Biochemist: What is the target, and where does the nanobody sit?

Structural biologist: It is a putative pterin-4-alpha-carbinolamine dehydratase from Pseudomonadota. The site covers a helix near its N terminus, the following loop and part of the C-terminal region. Every structure and every gain, loss or tie here is computed, not measured.

Biochemist: The target sequence is MIHKLTSEERATQIAALHGWQAATGRDAIQRQFKFADFNEAFGFMTRVAIKAQEMDHHPEWFNVYDKVEITLSTHEANGVTERDIRLAAFIDSITA

The starting nanobody is QVQLQESGGGVVGPGGSLRLACAFSGRTSSSYNIAWFRQTPGEERDFVAAITLKRGTISYGDFVEGRFTITRDNAKNTVNLQMNFLKPEDTADYYCAAVRLGATYIPETYWGQGTQVTVSS

Predicted structure:
Amino acid sequence: MIHKLTSEERATQIAALHGWQAATGRDAIQRQFKFADFNEAFGFMTRVAIKAQEMDHHPEWFNVYDKVEITLSTHEANGVTERDIRLAAFIDSITA
Amino acid sequence: QVQLQESGGGVVGPGGSLRLACAFSGRTSSSYNIAWFRQTPGEERDFVAAITLKRGTISYGDFVEGRFTITRDNAKNTVNLQMNFLKPEDTADYYCAAVRLGATYIPETYWGQGTQVTVSS
Repeated sequence: MIHKLTSEERATQIAALHGWQAATGRDAIQRQFKFADFNEAFGFMTRVAIKAQEMDHHPEWFNVYDKVEITLSTHEANGVTERDIRLAAFIDSITA
Repeated sequence: QVQLQESGGGVVGPGGSLRLACAFSGRTSSSYNIAWFRQTPGEERDFVAAITLKRGTISYGDFVEGRFTITRDNAKNTVNLQMNFLKPEDTADYYCAAVRLGATYIPETYWGQGTQVTVSS
């Protein structure tokens, strides 16, 4: 059973991450990334995709050239869960 | 044991500015982030801003809207929150915290005592 985080839990977990913020108007966390070029951006997305499939937990994301925007939320909980935090922490571990 | 002490709270008119300081000491490692939260009576704490101790990565709560700036003074183990263009809605107790995710992704949090900010004419 996947549990939606309370507002206070989400706030403290966002504070513990690296540059993630609450998305405006929904129970989700979001971060924007910029890379040196498309190869770096796509390589980053590939590493995230492999982890996401391993966890069976996938991001909402957008890429234009050297920019990636990632939004994390758990569909079946209609909000942020510990699975979102785990994926965010992995993303933090592979980015500067 | 991480110890945190906030200062700089007070009363200011709308549109005014205040600068909060958070002095932290004790067993602080680079794995902690220093963050500001705020709370009005009867409400949950809201995230205001955070800065990582490792690389200085910054994040802000959505209501900040560019009005607040978090900075770190490495030499003094101090994190500051410059608050500009203050609104009555910013009235709250402001807390400094040291936060990190543990191995099980449960936050480890040490809280300061809080400092009151009141915005009223």

Numbering is sequential along each chain, and all substitutions are in the nanobody. In round one, is the variant with asparagine 33 to phenylalanine, arginine 55 to proline and proline 107 to tyrosine predicted to bind worse?

Structural biologist: Yes, far worse. In the parent sequence, CDR1's Asn33 hydrogen-bonds to the backbone of target Ala15, Ala16 and Leu17, which phenylalanine's side chain cannot do. CDR2's Arg55 rests against target Ala96, and CDR3's Pro107 against Thr12 and Gln13. The variant cannot be placed reliably, leaving the cause uncertain.

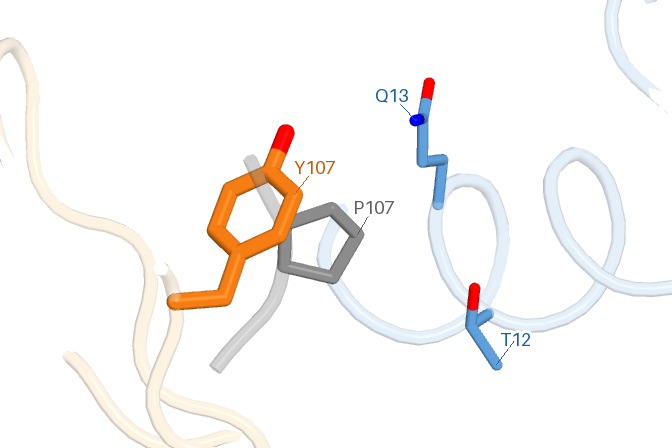
Proline 107 to tyrosine, overlaid on the parent pose near Thr12 and Gln13, with the old side chain gray, the new orange and target residues blue. Throughout, dashed lines are the polar contacts of just the one model drawn; the discussion ignores those that don't recur across predictions.

Biochemist: Is predicted binding lower or higher after isoleucine 58 to tyrosine, valine 99 to glycine and arginine 100 to leucine?

Structural biologist: Much lower, with no dependable pose. Ile58 in CDR2 and Arg100 in CDR3 only graze the target, but Val99 sits against target Ala16. Glycine removes that side chain and may loosen CDR3, though the three effects are inseparable.

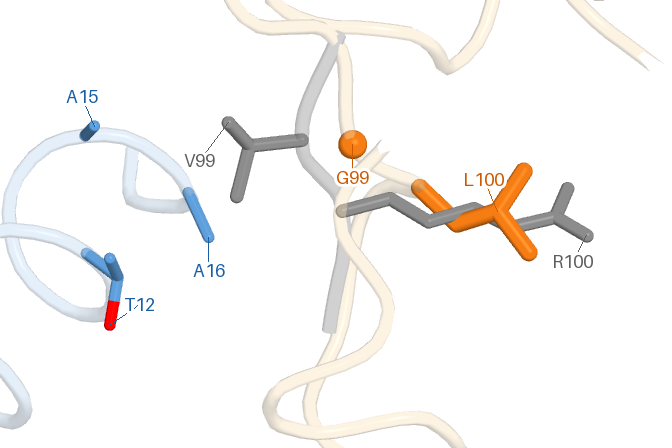
Valine 99 to glycine and arginine 100 to leucine, overlaid on the parent pose near target Thr12, Ala15 and Ala16.

Biochemist: Does alanine 35 to valine make a weaker predicted binder?

Structural biologist: Yes, much weaker. Ala35, in CDR1, brushes target Ala15, and with valine the complex becomes uncertain. Perhaps there is no room for a branched side chain, either against the helix or within the nanobody.

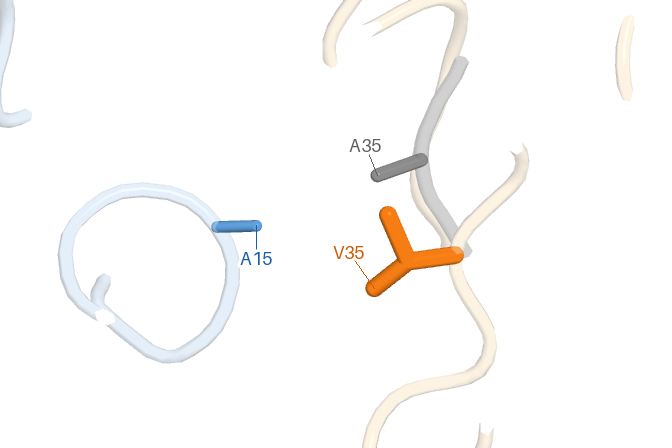
Alanine 35 to valine beside target Ala15.

Biochemist: With serine 59 to alanine, arginine 100 to glycine and leucine 101 to proline, is binding expected to be worse?

Structural biologist: Yes, worse. Positions 59 and 100 keep their contacts, with target Gly19 and, faintly, Ala16. But CDR3's Leu101 lies against target Ala16, Leu17 and Ile85, whereas proline just skims Ala16. Although Val99 gains target Ala15, Tyr105 leaves target Arg86 and Ala89, and framework Trp111 leaves Thr12. That suggests a reshaped CDR3 covering less surface.

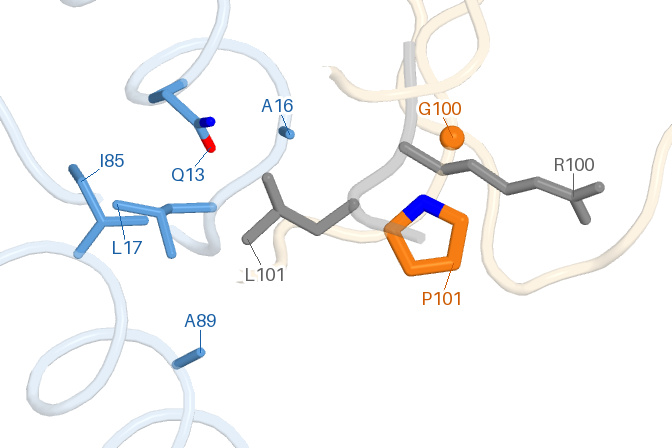
Leucine 101 to proline and arginine 100 to glycine near target Ala16, Leu17 and Ile85.

Biochemist: Is modelled binding lower or higher after asparagine 33 to tryptophan, arginine 55 to tyrosine and leucine 101 to methionine?

Structural biologist: Far lower, and no trustworthy pose emerges. Methionine is a fairly conservative replacement, while tyrosine changes the residue beside target Ala96. I suspect tryptophan most, since it puts a bulky ring where Asn33 bonds closely to the target backbone, but it is not isolated.

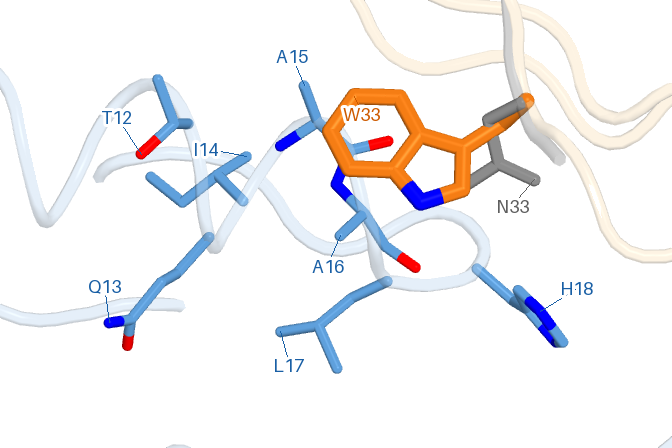
Asparagine 33 to tryptophan, overlaid on the parent pose near target Ala15, Ala16 and Leu17.

Biochemist: Do serine 59 to phenylalanine, leucine 101 to proline and tyrosine 105 to glutamate weaken predicted binding?

Structural biologist: Yes, greatly, leaving the placement unresolved. Phenylalanine may crowd target Gly19, and proline again removes leucine's hydrophobic reach. Glutamate could in principle pair with target Arg86, which Tyr105 contacts, but nothing here shows that it does.

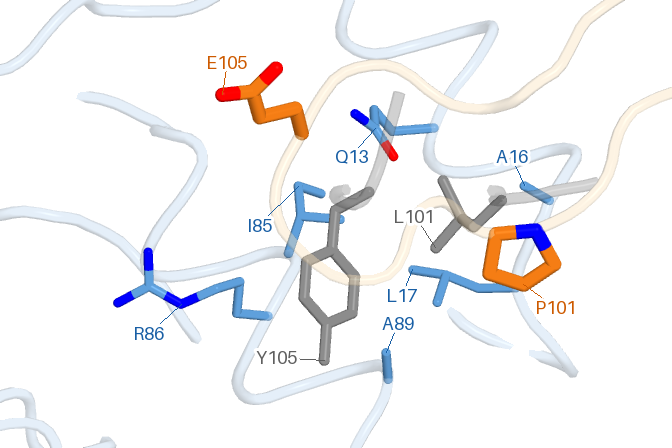
Leucine 101 to proline and tyrosine 105 to glutamate near target Leu17, Ile85, Arg86 and Ala89.

Biochemist: Is the variant with asparagine 33 to glycine, threonine 52 to glutamine and valine 99 to isoleucine predicted to bind worse?

Structural biologist: Yes, far worse, again without a reliable complex. Glycine removes Asn33's hydrogen-bonding amide. The others enlarge side chains already touching the target, CDR2's Thr52 at His18 and Val99 at Ala16. Lost bonds, crowding or both could be responsible.

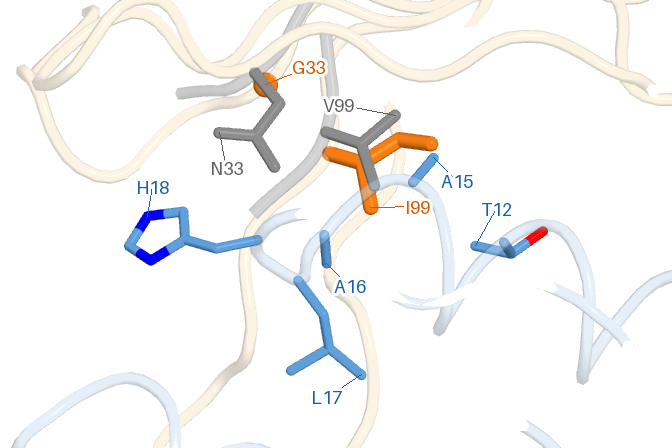
Valine 99 to isoleucine and asparagine 33 to glycine near target Ala15, Ala16 and Leu17.

Biochemist: Is predicted binding lower or higher after threonine 57 to isoleucine?

Structural biologist: Higher. Thr57, in CDR2, only grazes target His18 and Gly19, whereas isoleucine settles against His18. A longer, nonpolar side chain probably covers the histidine ring better. This becomes the parent sequence.

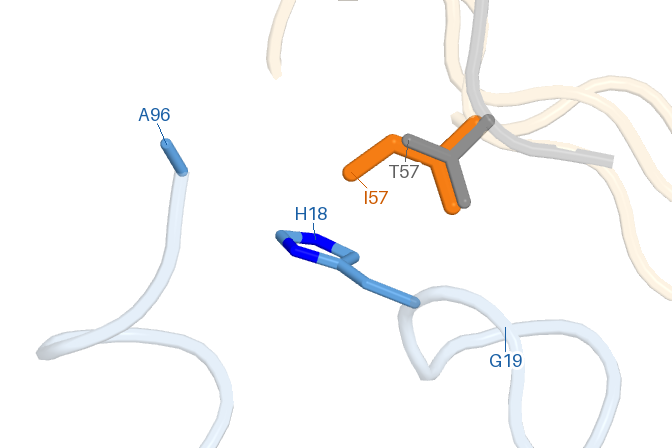
Threonine 57 to isoleucine near target His18, Gly19 and Ala96.

Biochemist: Does leucine 101 to valine give a weaker binder in the model?

Structural biologist: Yes, weaker. Valine gives up leucine's contacts with target Leu17 and Ile85 and merely brushes Ala16 and His18, so it seems too short. CDR3 rearranges: Ala103 meets target Arg86, Thr104's backbone bonds to Gln13, and Tyr105 trades Arg86 and Ala89 for a hydrogen bond to target His3. Those gains apparently do not compensate.

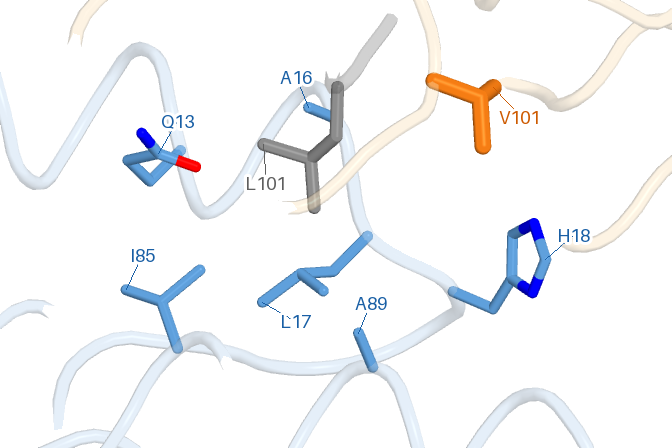
Leucine 101 to valine near target Ala16, Leu17, His18 and Ile85.

Biochemist: With asparagine 33 to lysine, isoleucine 58 to tyrosine and serine 59 to histidine, is binding expected to be worse?

Structural biologist: Yes, far worse. Lys33 preserves the bonds to the target backbone, and His59 moves from target Gly19 to Ala15 and a bond with Ile14's backbone. However, Tyr58 makes no lasting contact, Thr52 and Ile57 both lose target His18, and Leu101 loses Leu17. The larger residues may push CDR2 away, so hydrogen bonds alone seem insufficient.

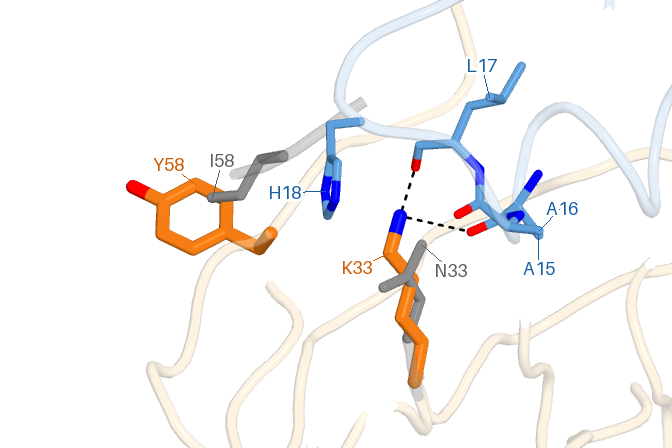
Asparagine 33 to lysine and isoleucine 58 to tyrosine, with target Ala15 through His18.

Biochemist: Is computed binding lower or higher after tyrosine 105 to serine?

Structural biologist: Neither; essentially the same. Tyr105 lies against target Arg86 and Ala89 and bonds through its backbone to Gln13, while serine only skims Gln13, Ile85 and Arg86. The ring appears dispensable here, which the contacts do not explain. The parent sequence keeps tyrosine.

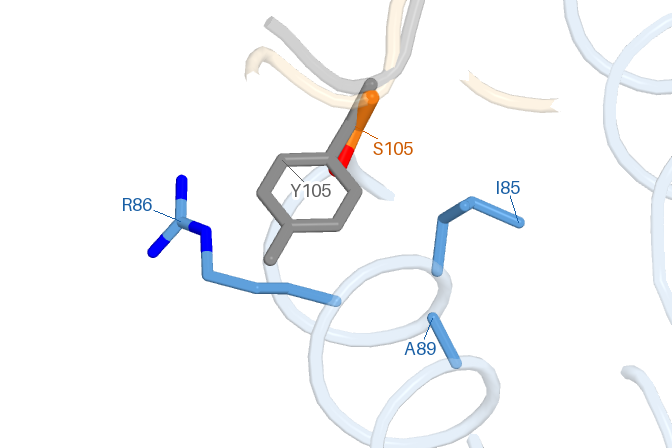
Tyrosine 105 to serine near target Ile85, Arg86 and Ala89.

Biochemist: Do lysine 54 to arginine, threonine 104 to proline and threonine 109 to valine make a weaker predicted binder?

Structural biologist: A stronger one, in fact, and all three enter the parent sequence. Position 54 in CDR2 and 104 in CDR3 have no persistent target contact before or after. Val109, in CDR3, newly brushes target Thr12, while Leu101 loses Leu17. Proline might stiffen the loop, but the contacts offer little explanation.

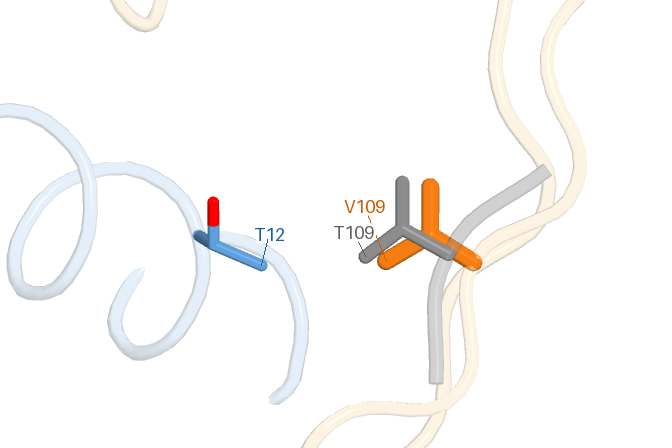
Threonine 109 to valine beside target Thr12.

Biochemist: Is the leucine 101 to arginine variant predicted to bind worse?

Structural biologist: No, about equally. Arginine exchanges target Ala16 and Ile85 for Ala89, which Tyr105 loses, and framework Arg45 gains a backbone bond to target Glu8. Unlike valine, it may be long enough to find replacement contacts. Leucine stays in the parent sequence.

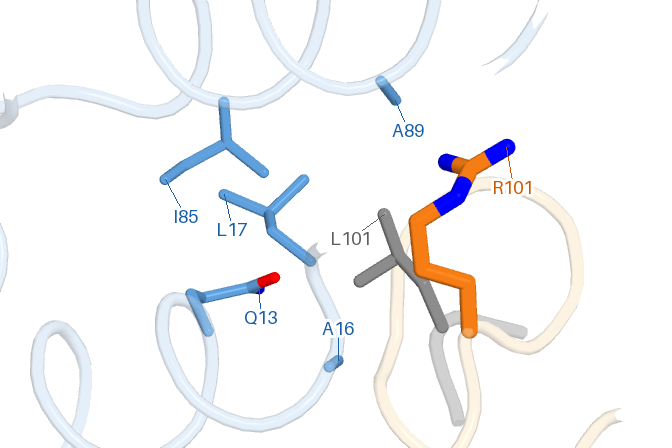
Leucine 101 to arginine near target Ala16, Ile85 and Ala89.

Biochemist: Is modelled binding lower or higher after arginine 55 to serine?

Structural biologist: Essentially unchanged. Serine hardly reaches the target's terminal Ala96, where arginine rests, so that contact probably contributes little. Arginine is retained.

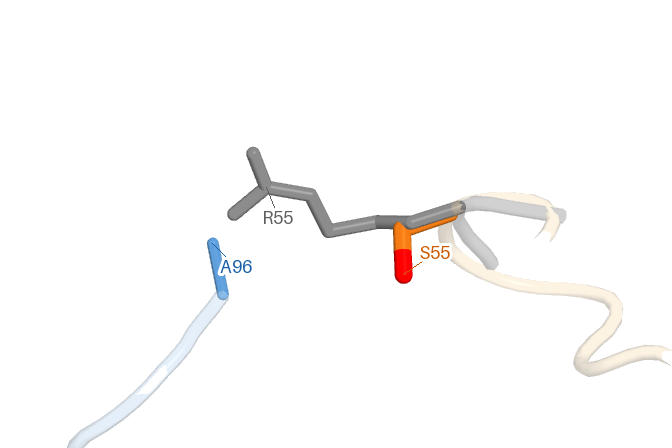
Arginine 55 to serine beside target Ala96.

Biochemist: Do isoleucine 58 to threonine, leucine 101 to arginine and proline 107 to isoleucine weaken predicted binding?

Structural biologist: No, they strengthen it, giving a new parent sequence. Arg101 now hydrogen-bonds to the side chain and backbone of target Gln13 and lies along Ala16 and Leu17. Ile107 keeps proline's contacts with target Thr12 and Gln13 and adds Ala16. Thr58 still just grazes target Gly19, but framework Tyr60 gains a backbone bond to Gln21, and Tyr105 shifts from target Ala89 onto Gln13 and Glu82. Since arginine alone is neutral, the gain presumably needs one or both companions.

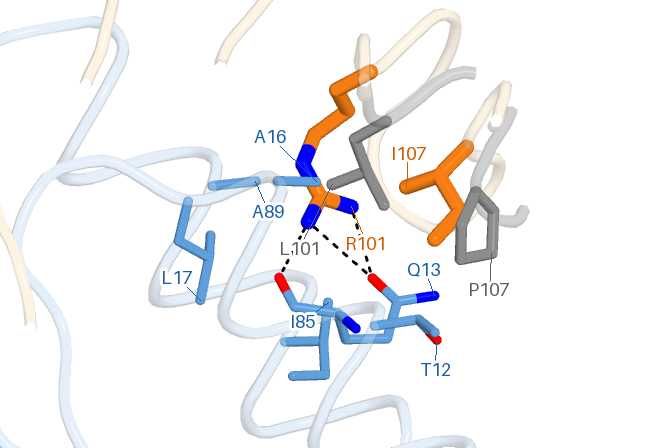
Leucine 101 to arginine and proline 107 to isoleucine near target Thr12, Gln13, Ala16 and Leu17.

Biochemist: Is the variant with asparagine 33 to valine, arginine 55 to lysine and isoleucine 57 to valine expected to bind worse?

Structural biologist: Yes, far worse. Val33 loses the bonds to the backbone of target Ala15 and Leu17. Lys55 loses target Ala96, including a hydrogen bond, and the shorter Val57 loses His18. Framework Phe37 and Glu44 also lose contacts with target Ala15 and Glu8, respectively. Given the earlier tolerance of serine at 55, I suspect 33 and 57 more.

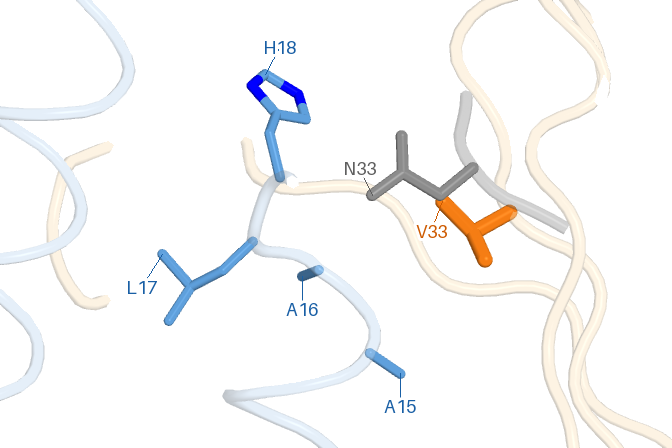
Asparagine 33 to valine near target Ala15 through His18.

Biochemist: Which design is best overall?

Structural biologist: The one from round fifteen, carrying Arg54, Ile57, Thr58, Arg101, Pro104, Ile107 and Val109. It is predicted to bind far better than the start, with a confidently modelled interface.

Its sequence is QVQLQESGGGVVGPGGSLRLACAFSGRTSSSYNIAWFRQTPGEERDFVAAITLRRGITSYGDFVEGRFTITRDNAKNTVNLQMNFLKPEDTADYYCAAVRRGAPYIIEVYWGQGTQVTVSS

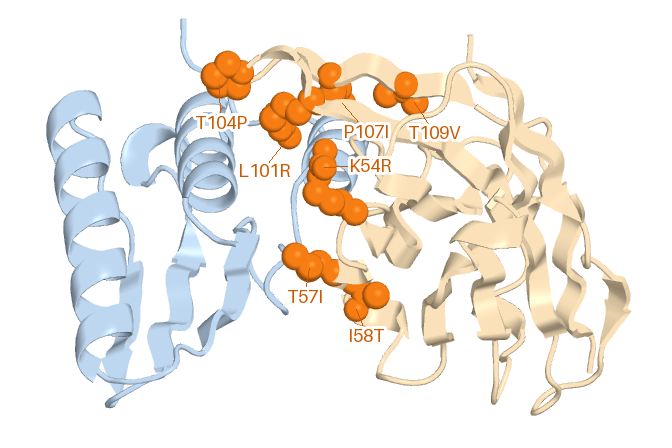
The final complex, with the target pale blue, the nanobody pale orange and side chains differing from the start as orange spheres.

Biochemist: What does this target want from a binder?

Structural biologist: The predictions favor close nonpolar cover of its helix from Ala11 to Ala16, supplied by nanobody Val99, Ile107 and the unvaried framework residues Phe37 and Phe47. They favor Asn33 bonding to the backbone at the helix end, although every losing replacement there comes with other substitutions. Target His18 suits a hydrophobic partner, isoleucine at nanobody position 57. Position 101 does best with reach: leucine, or arginine bonding to target Gln13 when Thr58 and Ile107 are present. Positions 55 and 105 each tolerate serine in the backgrounds tried. The predictions disfavor valine at 35 or 101 and, less certainly, proline at 101 and bulky rings at 33, 58 or 59.